Researcher: The target is a type I restriction modification DNA specificity domain-containing protein from Moraxellaceae, possibly one domain of it: MQLKDLAKIFVGLNKKFINQGDTLITVRQLTAQNFTDLGTLEIDDNPDSLVAISPEVFTTQQLQVGDVLLVARGFNMRSVIVRAQDMGDIPLVVGVNCFILRAKPNLLLPEVLVSLLNSEYGQAWLATHNRATVTATISVGRLKKWQIDVPSQENQQKLADFFWQNIATLQALNQLMQQHQRTASAVFHTLMPQGSHHDQ

The starting antibody Fv, numbered sequentially along each chain: VH: QVQLQQSGGGLVQPGGSMKIFCAASGFTISDYYLDWVRQSPEKGLEWVAEIDNDEFLTETYYAESVKGRFTITRDDSKSRMSLQMNSLRAEDTGIYYCSGSKEALEYWGQGTTVTVSS VL: DIQLTQTPLSLPVSLGDQASISCRSSQSVTGFLGTSYLHWYLQKPGQSPKLLIYKASNRASGVPDRFSGSGSGTDFTLKISSVEAEDLGVYFCSQNFDDITFGGGTKLEIK

The two are predicted to dock like this:
């Protein structure tokens, strides 16, 4: 099936719609910097990411749990899934360099979509179908026509379960690695001379 | 009866323009991609253009040989589509078919001949 | 572009014979899970093409059981188990895995 039959596709927020109109809604605009290599978002309270948009733009641009976000420009066209834990008091949107892919509920699980996009096969497809004049880009039109084999519902559920289990495992391993690095740094500072700081 | 009825076509000089039409009956074209495919003795069947059915983010697609010269449009309320052909060349000569597609090119019009000759 | 090469270009048969037509693609038209985005059309004399087989092996509505399609990857075959007079014409393969391209056609004709 073509991707456009499996998911609704939206382009992220263009800056020309920011601060346009009489009544504005404050939203947090995400960028590729918020995308982790695990397929998840990392969101902070940076006030520079806050923008104001009209209610009409908000209705079409607000992210929902289960949305898959794809970086459409650059050499790292990675994707992430929006989780319930990413939602806070301030609604989320994503910048125009990203696409919003909203899987159709009876056809495709969003975890399967994000896994496919980040897989070797999805990455190879993106690399083959971009336009690399100055910066690699993928068009909405090209993405819509992507022929995707849809797994059985049983196999989709197995992939979704593995996706979440794998994220949890990799996060635990990364935390353990960071703890080890901090321990090594602390041991180094314990064993180094304390001369100049000691005198102050 | 599902039908794609074509109209337009004929003889035109190189560099000229022409518009060809396709009207649907017996099915809902808003459920389909709409395509133009042409046929000539030299090149056989050649896909020309496609317009999708996404009313919010409608995309058009063109073969490299016609890009910038041809424009595909659809009017789902009138159950028809058109192909505007500008800067026509002798190599554009052929029988033009409109088609409705989902999995493949499921429905085809009867064809209309476009001849580009001085 | 994915090029499609059909063989033979012309296939003379007697009525009741089995016929076999080959289509080879320059690149795989089969997705990761094995779906082949290769289709077959018949163009009868004086008519537009008509869909026979979609996704390598699925008969379109109203297509008789004597038509069967097979293959994966780059190699595909259309078979007609017992040729009838109404089967005569030009057979085209087409792929929509990446853009849309057509084979050059195979003319099925009476000896």

Modeller: Every structure and effect here comes from computational prediction, not measurement.

Researcher: What does light-chain G31S do to affinity?

Modeller: Reduces it, by prediction. G31 in CDR-L1 only grazes target D149. With serine, no reliable binding pose emerges, so contacts cannot explain the drop.

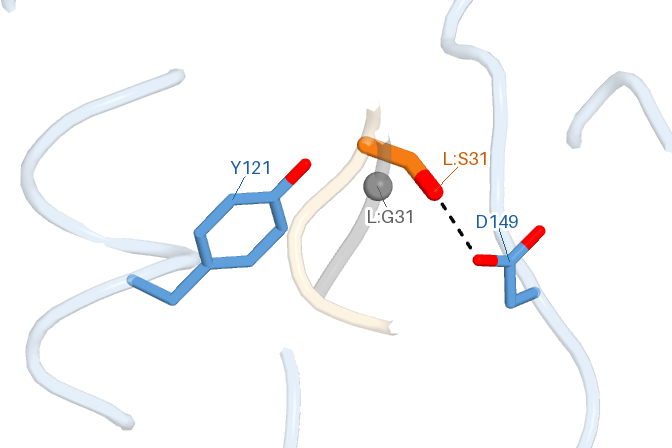
Light-chain G31S near target Y121 and D149, with the old side chain gray, the new one orange and target residues blue. Here and below, any dashes link polar atoms that lie close in one sampled model; the discussion ignores those that don't recur across predictions.

Researcher: Does light-chain F32L hurt binding?

Modeller: No, it is predicted to help. Both residues pack against target Y121 and make a backbone hydrogen bond to target D149. Perhaps the smaller, non-aromatic leucine fits more comfortably. This variant becomes the parent sequence.

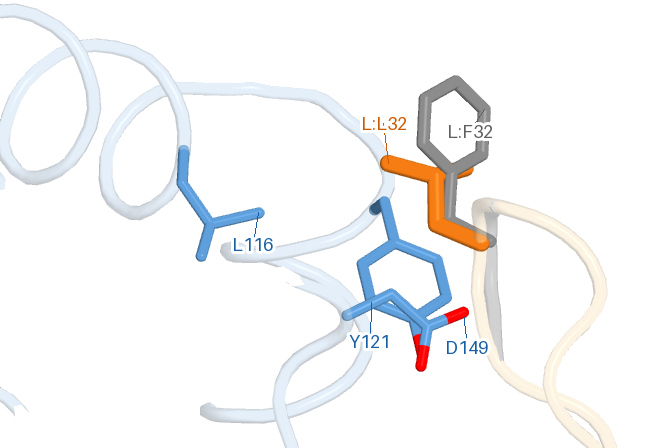
Light-chain F32L with target L116, Y121 and D149.

Researcher: Verdict on heavy-chain T58D?

Modeller: Predicted to be detrimental. In CDR-H2, threonine brushes target K144, while aspartate holds no lasting contact. Heavy-chain E50 and D52 gain salt bridges to target K4, and E59 to target K144, but heavy-chain Y33 loses target Q2 and N53 its hydrogen bond to K4. The rearrangement seems a poor trade.

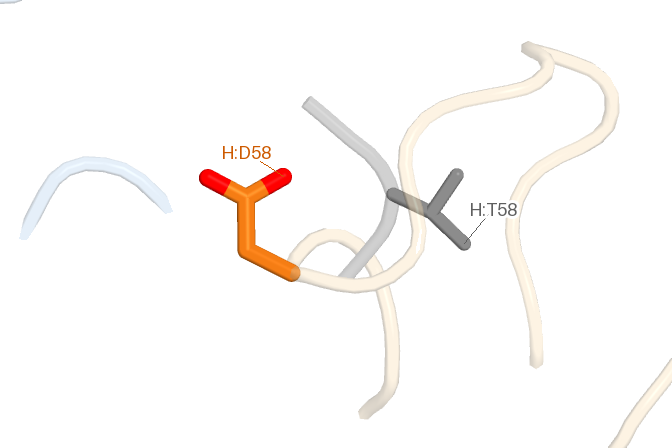
Heavy-chain T58D, with no target residue close enough to draw.

Researcher: The predicted binding consequence of light-chain G31A?

Modeller: None. Alanine adds a faint touch on target Q147 to glycine's on Y121 and D149, while light-chain L32 and Y37 lose hydrogen bonds to D149. The position apparently tolerates a methyl group better than serine's polar side chain. The parent sequence keeps glycine.

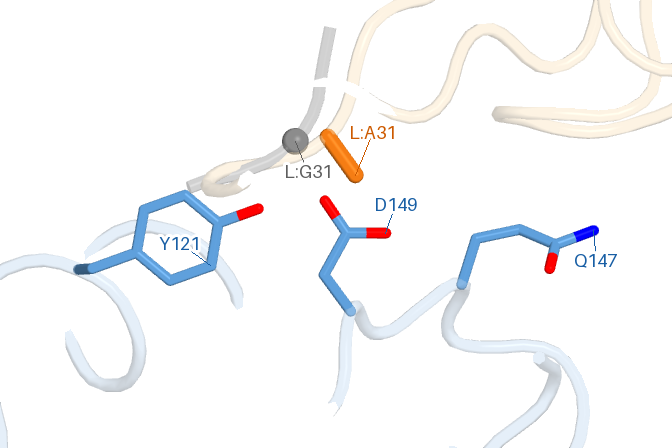
Light-chain G31A with target Y121, Q147 and D149.

Researcher: Does light-chain L32P outperform the parent sequence?

Modeller: No, it underperforms in the predictions. Proline still rests against target Y121 but has no backbone NH to donate. Backbone hydrogen bonds to target D149 disappear here and at light-chain T35, probably explaining the decline.

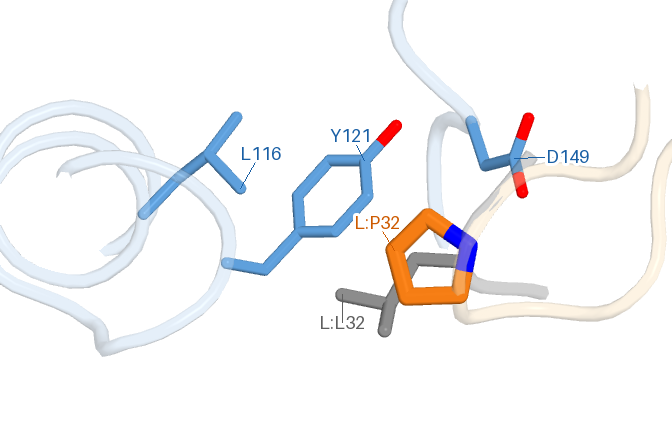
Light-chain L32P with target L116, Y121 and D149.

Researcher: Is heavy-chain F56V a help, a hindrance or neither?

Modeller: Neither, as modelled. Phenylalanine and valine both lack a persistent target contact at this CDR-H2 position, so removing the ring seems to cost little. F56 stays.

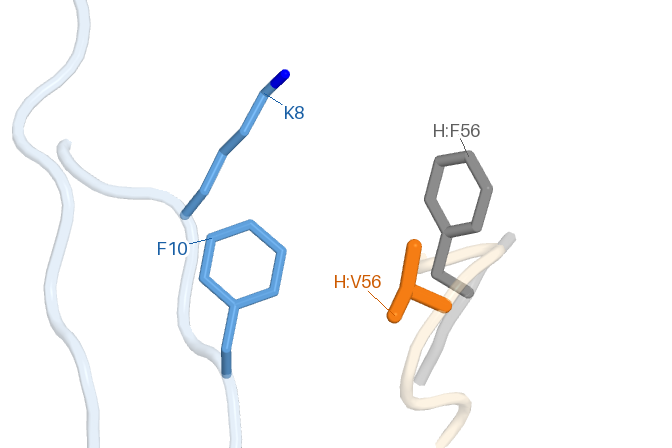
Heavy-chain F56V with target K8 and F10.

Researcher: What does heavy-chain Y33W do to affinity?

Modeller: Leaves it about the same, by prediction. This CDR-H1 tyrosine hydrogen-bonds to target Q2 and packs against Q2 and K4. Tryptophan instead lies against target K4, K144 and K145. Light-chain D99 gains a salt bridge to K145, while heavy-chain N53 loses its bond to K4. These may cancel out, and tyrosine stays.

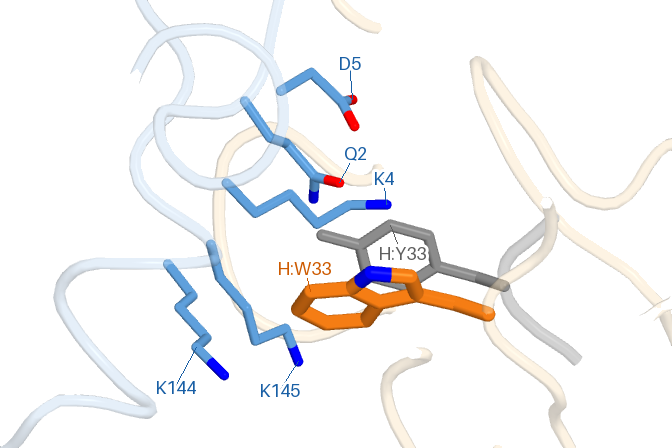
Heavy-chain Y33W with target Q2, K4, D5, K144 and K145.

Researcher: Does heavy-chain D54A hurt?

Modeller: Yes, predicted binding suffers. D54 in CDR-H2 packs against target K144 and forms a salt bridge with it. Short, uncharged alanine does neither, suggesting that this charge pair matters.

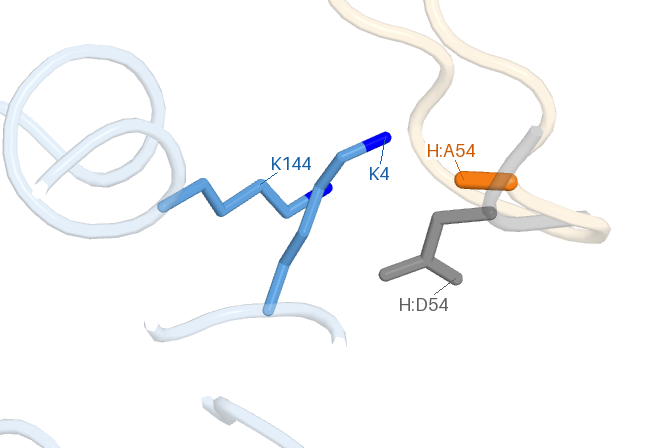
Heavy-chain D54A with target K4 and K144.

Researcher: Verdict on heavy-chain D52A?

Modeller: Severely detrimental, the predictions say. D52, in the same loop, lies against target K4 and pairs with target K144. Alanine yields no trustworthy pose, so I can only infer that an acid beside these lysines helps anchor the antibody.

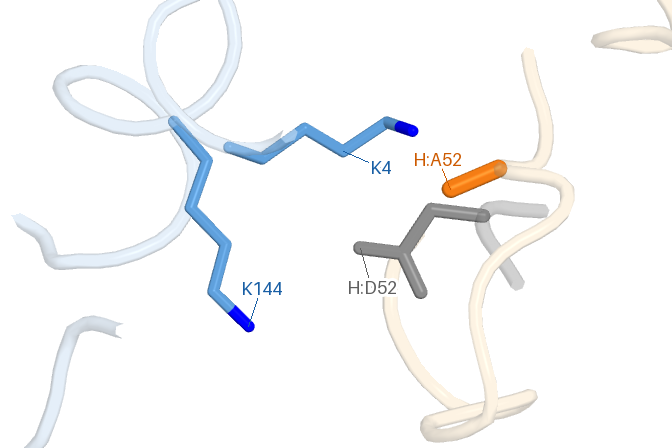
Heavy-chain D52A with target K4 and K144.

Researcher: And the predicted consequence of heavy-chain L57D?

Modeller: Essentially none. This CDR-H2 leucine packs against target V140 and makes a backbone hydrogen bond to target K144. Aspartate trades both for a salt bridge to K144, and heavy-chain E59 gains one too. However, heavy-chain D52 loses its bridge, D54 its packing on K144, and N53 its bond to target K4. The acids may simply compete for one lysine. Leucine stays.

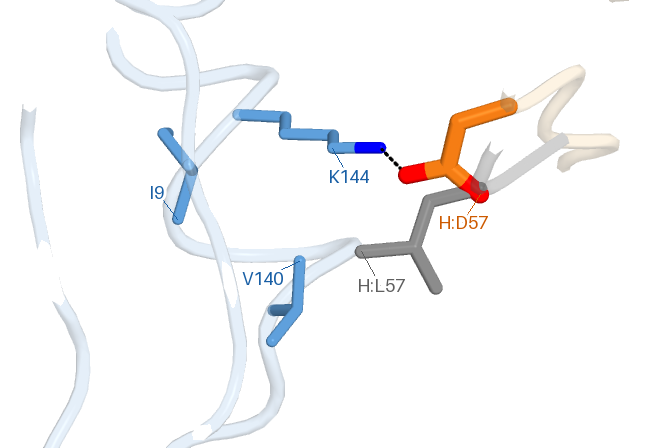
Heavy-chain L57D with target I9, V140 and K144.

Researcher: Does light-chain D99G outperform the parent sequence?

Modeller: No, they are predicted to perform alike. Glycine removes this CDR-L3 salt bridge to target R142, and light-chain D98 loses its own. Those pairs apparently contribute little, though the parent sequence retains D99.

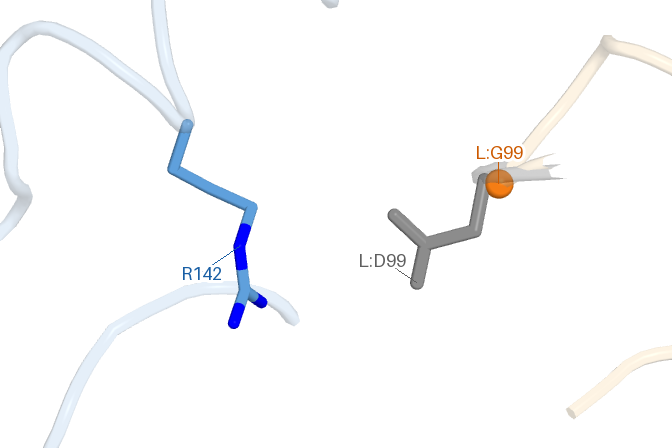
Light-chain D99G with target R142.

Researcher: Light-chain G34Y: help, hindrance or neither?

Modeller: A predicted hindrance. Both residues make a backbone hydrogen bond to target D149, so the contacts don't explain it. CDR-L1 may need glycine's flexibility or small size here.

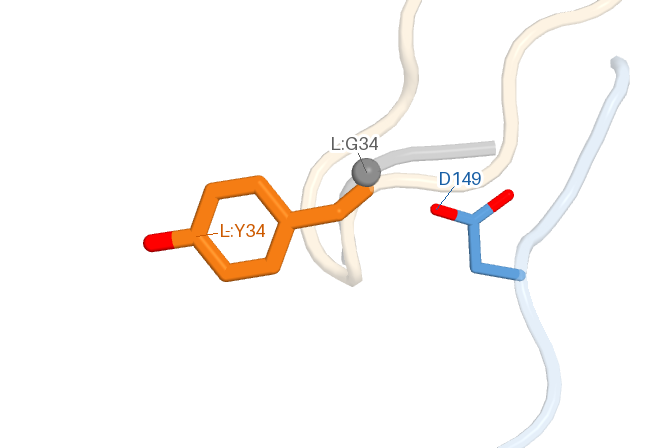
Light-chain G34Y with target D149.

Researcher: What does heavy-chain Y33D do to affinity?

Modeller: Raises it greatly, by prediction. Tyrosine's hydrogen bond to target Q2 and packing against Q2 and K4 give way to a salt bridge with K4. Since tryptophan brought no gain, this lysine-rich patch seems to reward negative charge over aromatic bulk. This variant, which also carries light-chain F32L, becomes the parent sequence.

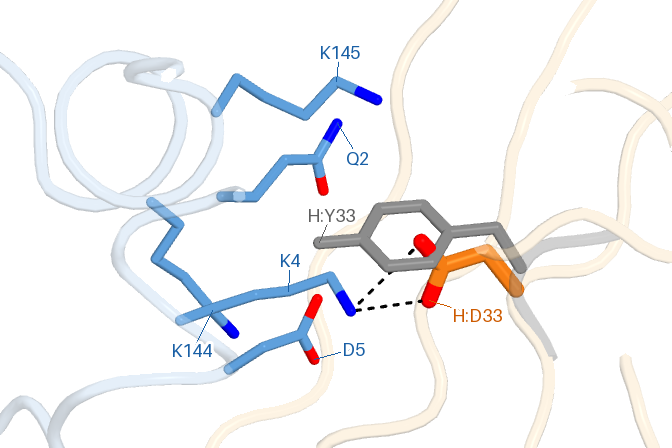
Heavy-chain Y33D with target Q2, K4, D5, K144 and K145.

Researcher: Does heavy-chain E50H hurt?

Modeller: Yes, predicted binding suffers badly. E50 in CDR-H2 forms a salt bridge with target K145, which histidine hardly reaches. Lacking negative charge, it probably leaves that lysine without a partner.

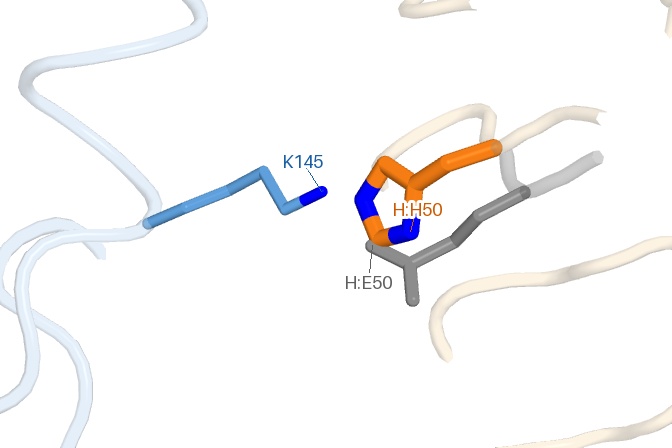
Heavy-chain E50H with target K145.

Researcher: Verdict on light-chain T35Y?

Modeller: Neutral, as modelled. This CDR-L1 threonine hydrogen-bonds to target D149 through both backbone and side chain. Tyrosine keeps the backbone bond and substitutes packing against D149, apparently an even exchange. Threonine stays.

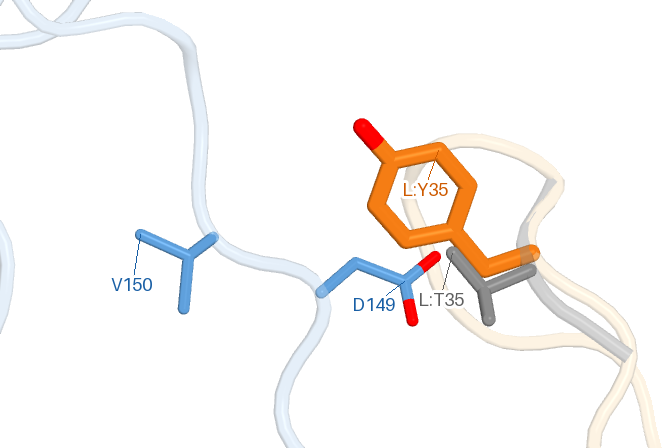
Light-chain T35Y with target D149 and V150.

Researcher: The predicted consequence of heavy-chain L57Y?

Modeller: None to speak of. Packing moves from target V140 to the target strand I9, F10 and V11, and the backbone bond to target K144 survives. With aspartate also tolerated, this position seems undemanding. Leucine stays.

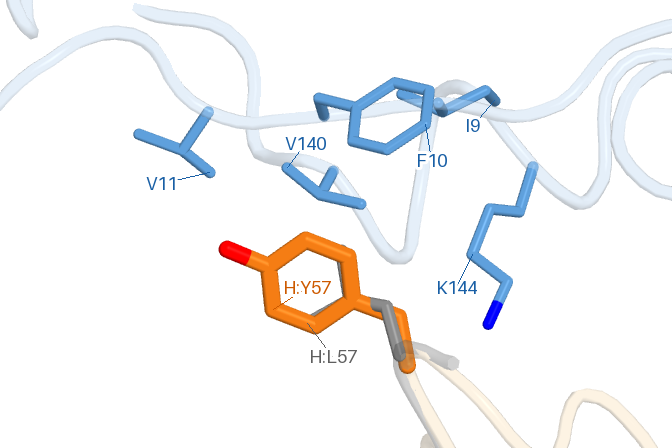
Heavy-chain L57Y with target I9, F10, V11, V140 and K144.

Researcher: Does heavy-chain F56R outperform the parent sequence?

Modeller: No, they come out alike in the predictions. In this parent sequence, F56 packs against target F10. Arginine does too, adding a hydrogen bond to the backbone of target I9. Together with valine's result, that suggests a peripheral position. F56 stays.

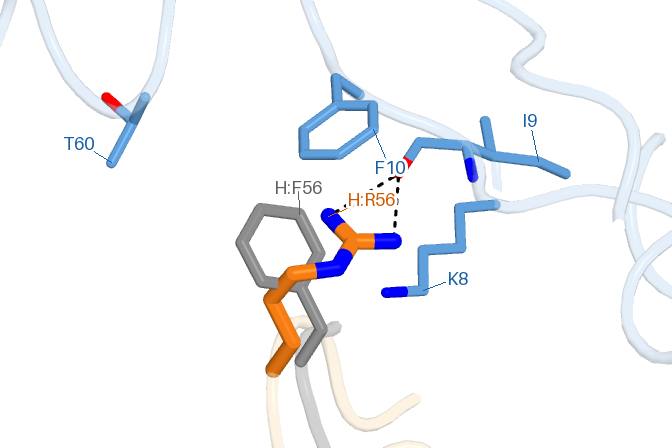
Heavy-chain F56R with target K8, I9, F10 and T60.

Researcher: Which design is best overall?

Modeller: Light-chain F32L + heavy-chain Y33D, with a confidently modelled interface and far better predicted binding than the start: VH: QVQLQQSGGGLVQPGGSMKIFCAASGFTISDYDLDWVRQSPEKGLEWVAEIDNDEFLTETYYAESVKGRFTITRDDSKSRMSLQMNSLRAEDTGIYYCSGSKEALEYWGQGTTVTVSS VL: DIQLTQTPLSLPVSLGDQASISCRSSQSVTGLLGTSYLHWYLQKPGQSPKLLIYKASNRASGVPDRFSGSGSGTDFTLKISSVEAEDLGVYFCSQNFDDITFGGGTKLEIK

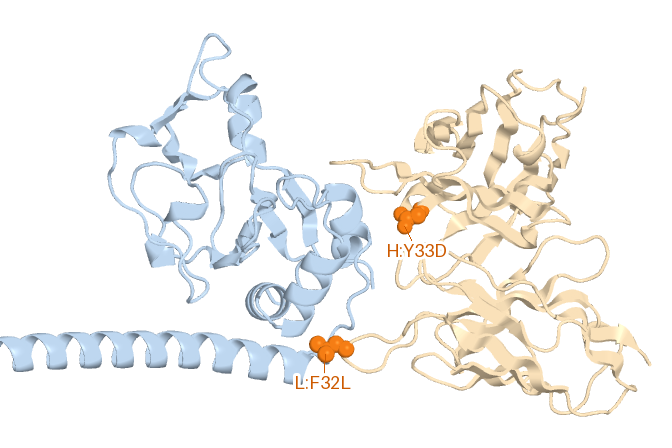
The final complex, with the target pale blue, the antibody pale orange and side chains that differ from the start as orange spheres.

Researcher: What does this target want from a binder?

Modeller: The predictions favor acids facing its lysines: heavy-chain D33 for target K4, E50 for target K145, and D52 and D54 for target K144. Placement matters, since an extra acid is unfavorable at heavy-chain 58 and brings nothing at 57.

They also favor a CDR-L1 whose backbone, at light-chain 32 to 35, hydrogen-bonds to target D149, with leucine at 32 against target Y121 and glycine at 34. Heavy-chain 56 and 57 and light-chain 35 and 99 tolerate the changes tried. The predictions argue against serine at light-chain 31, proline at 32, tyrosine at 34 and, above all, losing the acids at heavy-chain 50 and 52.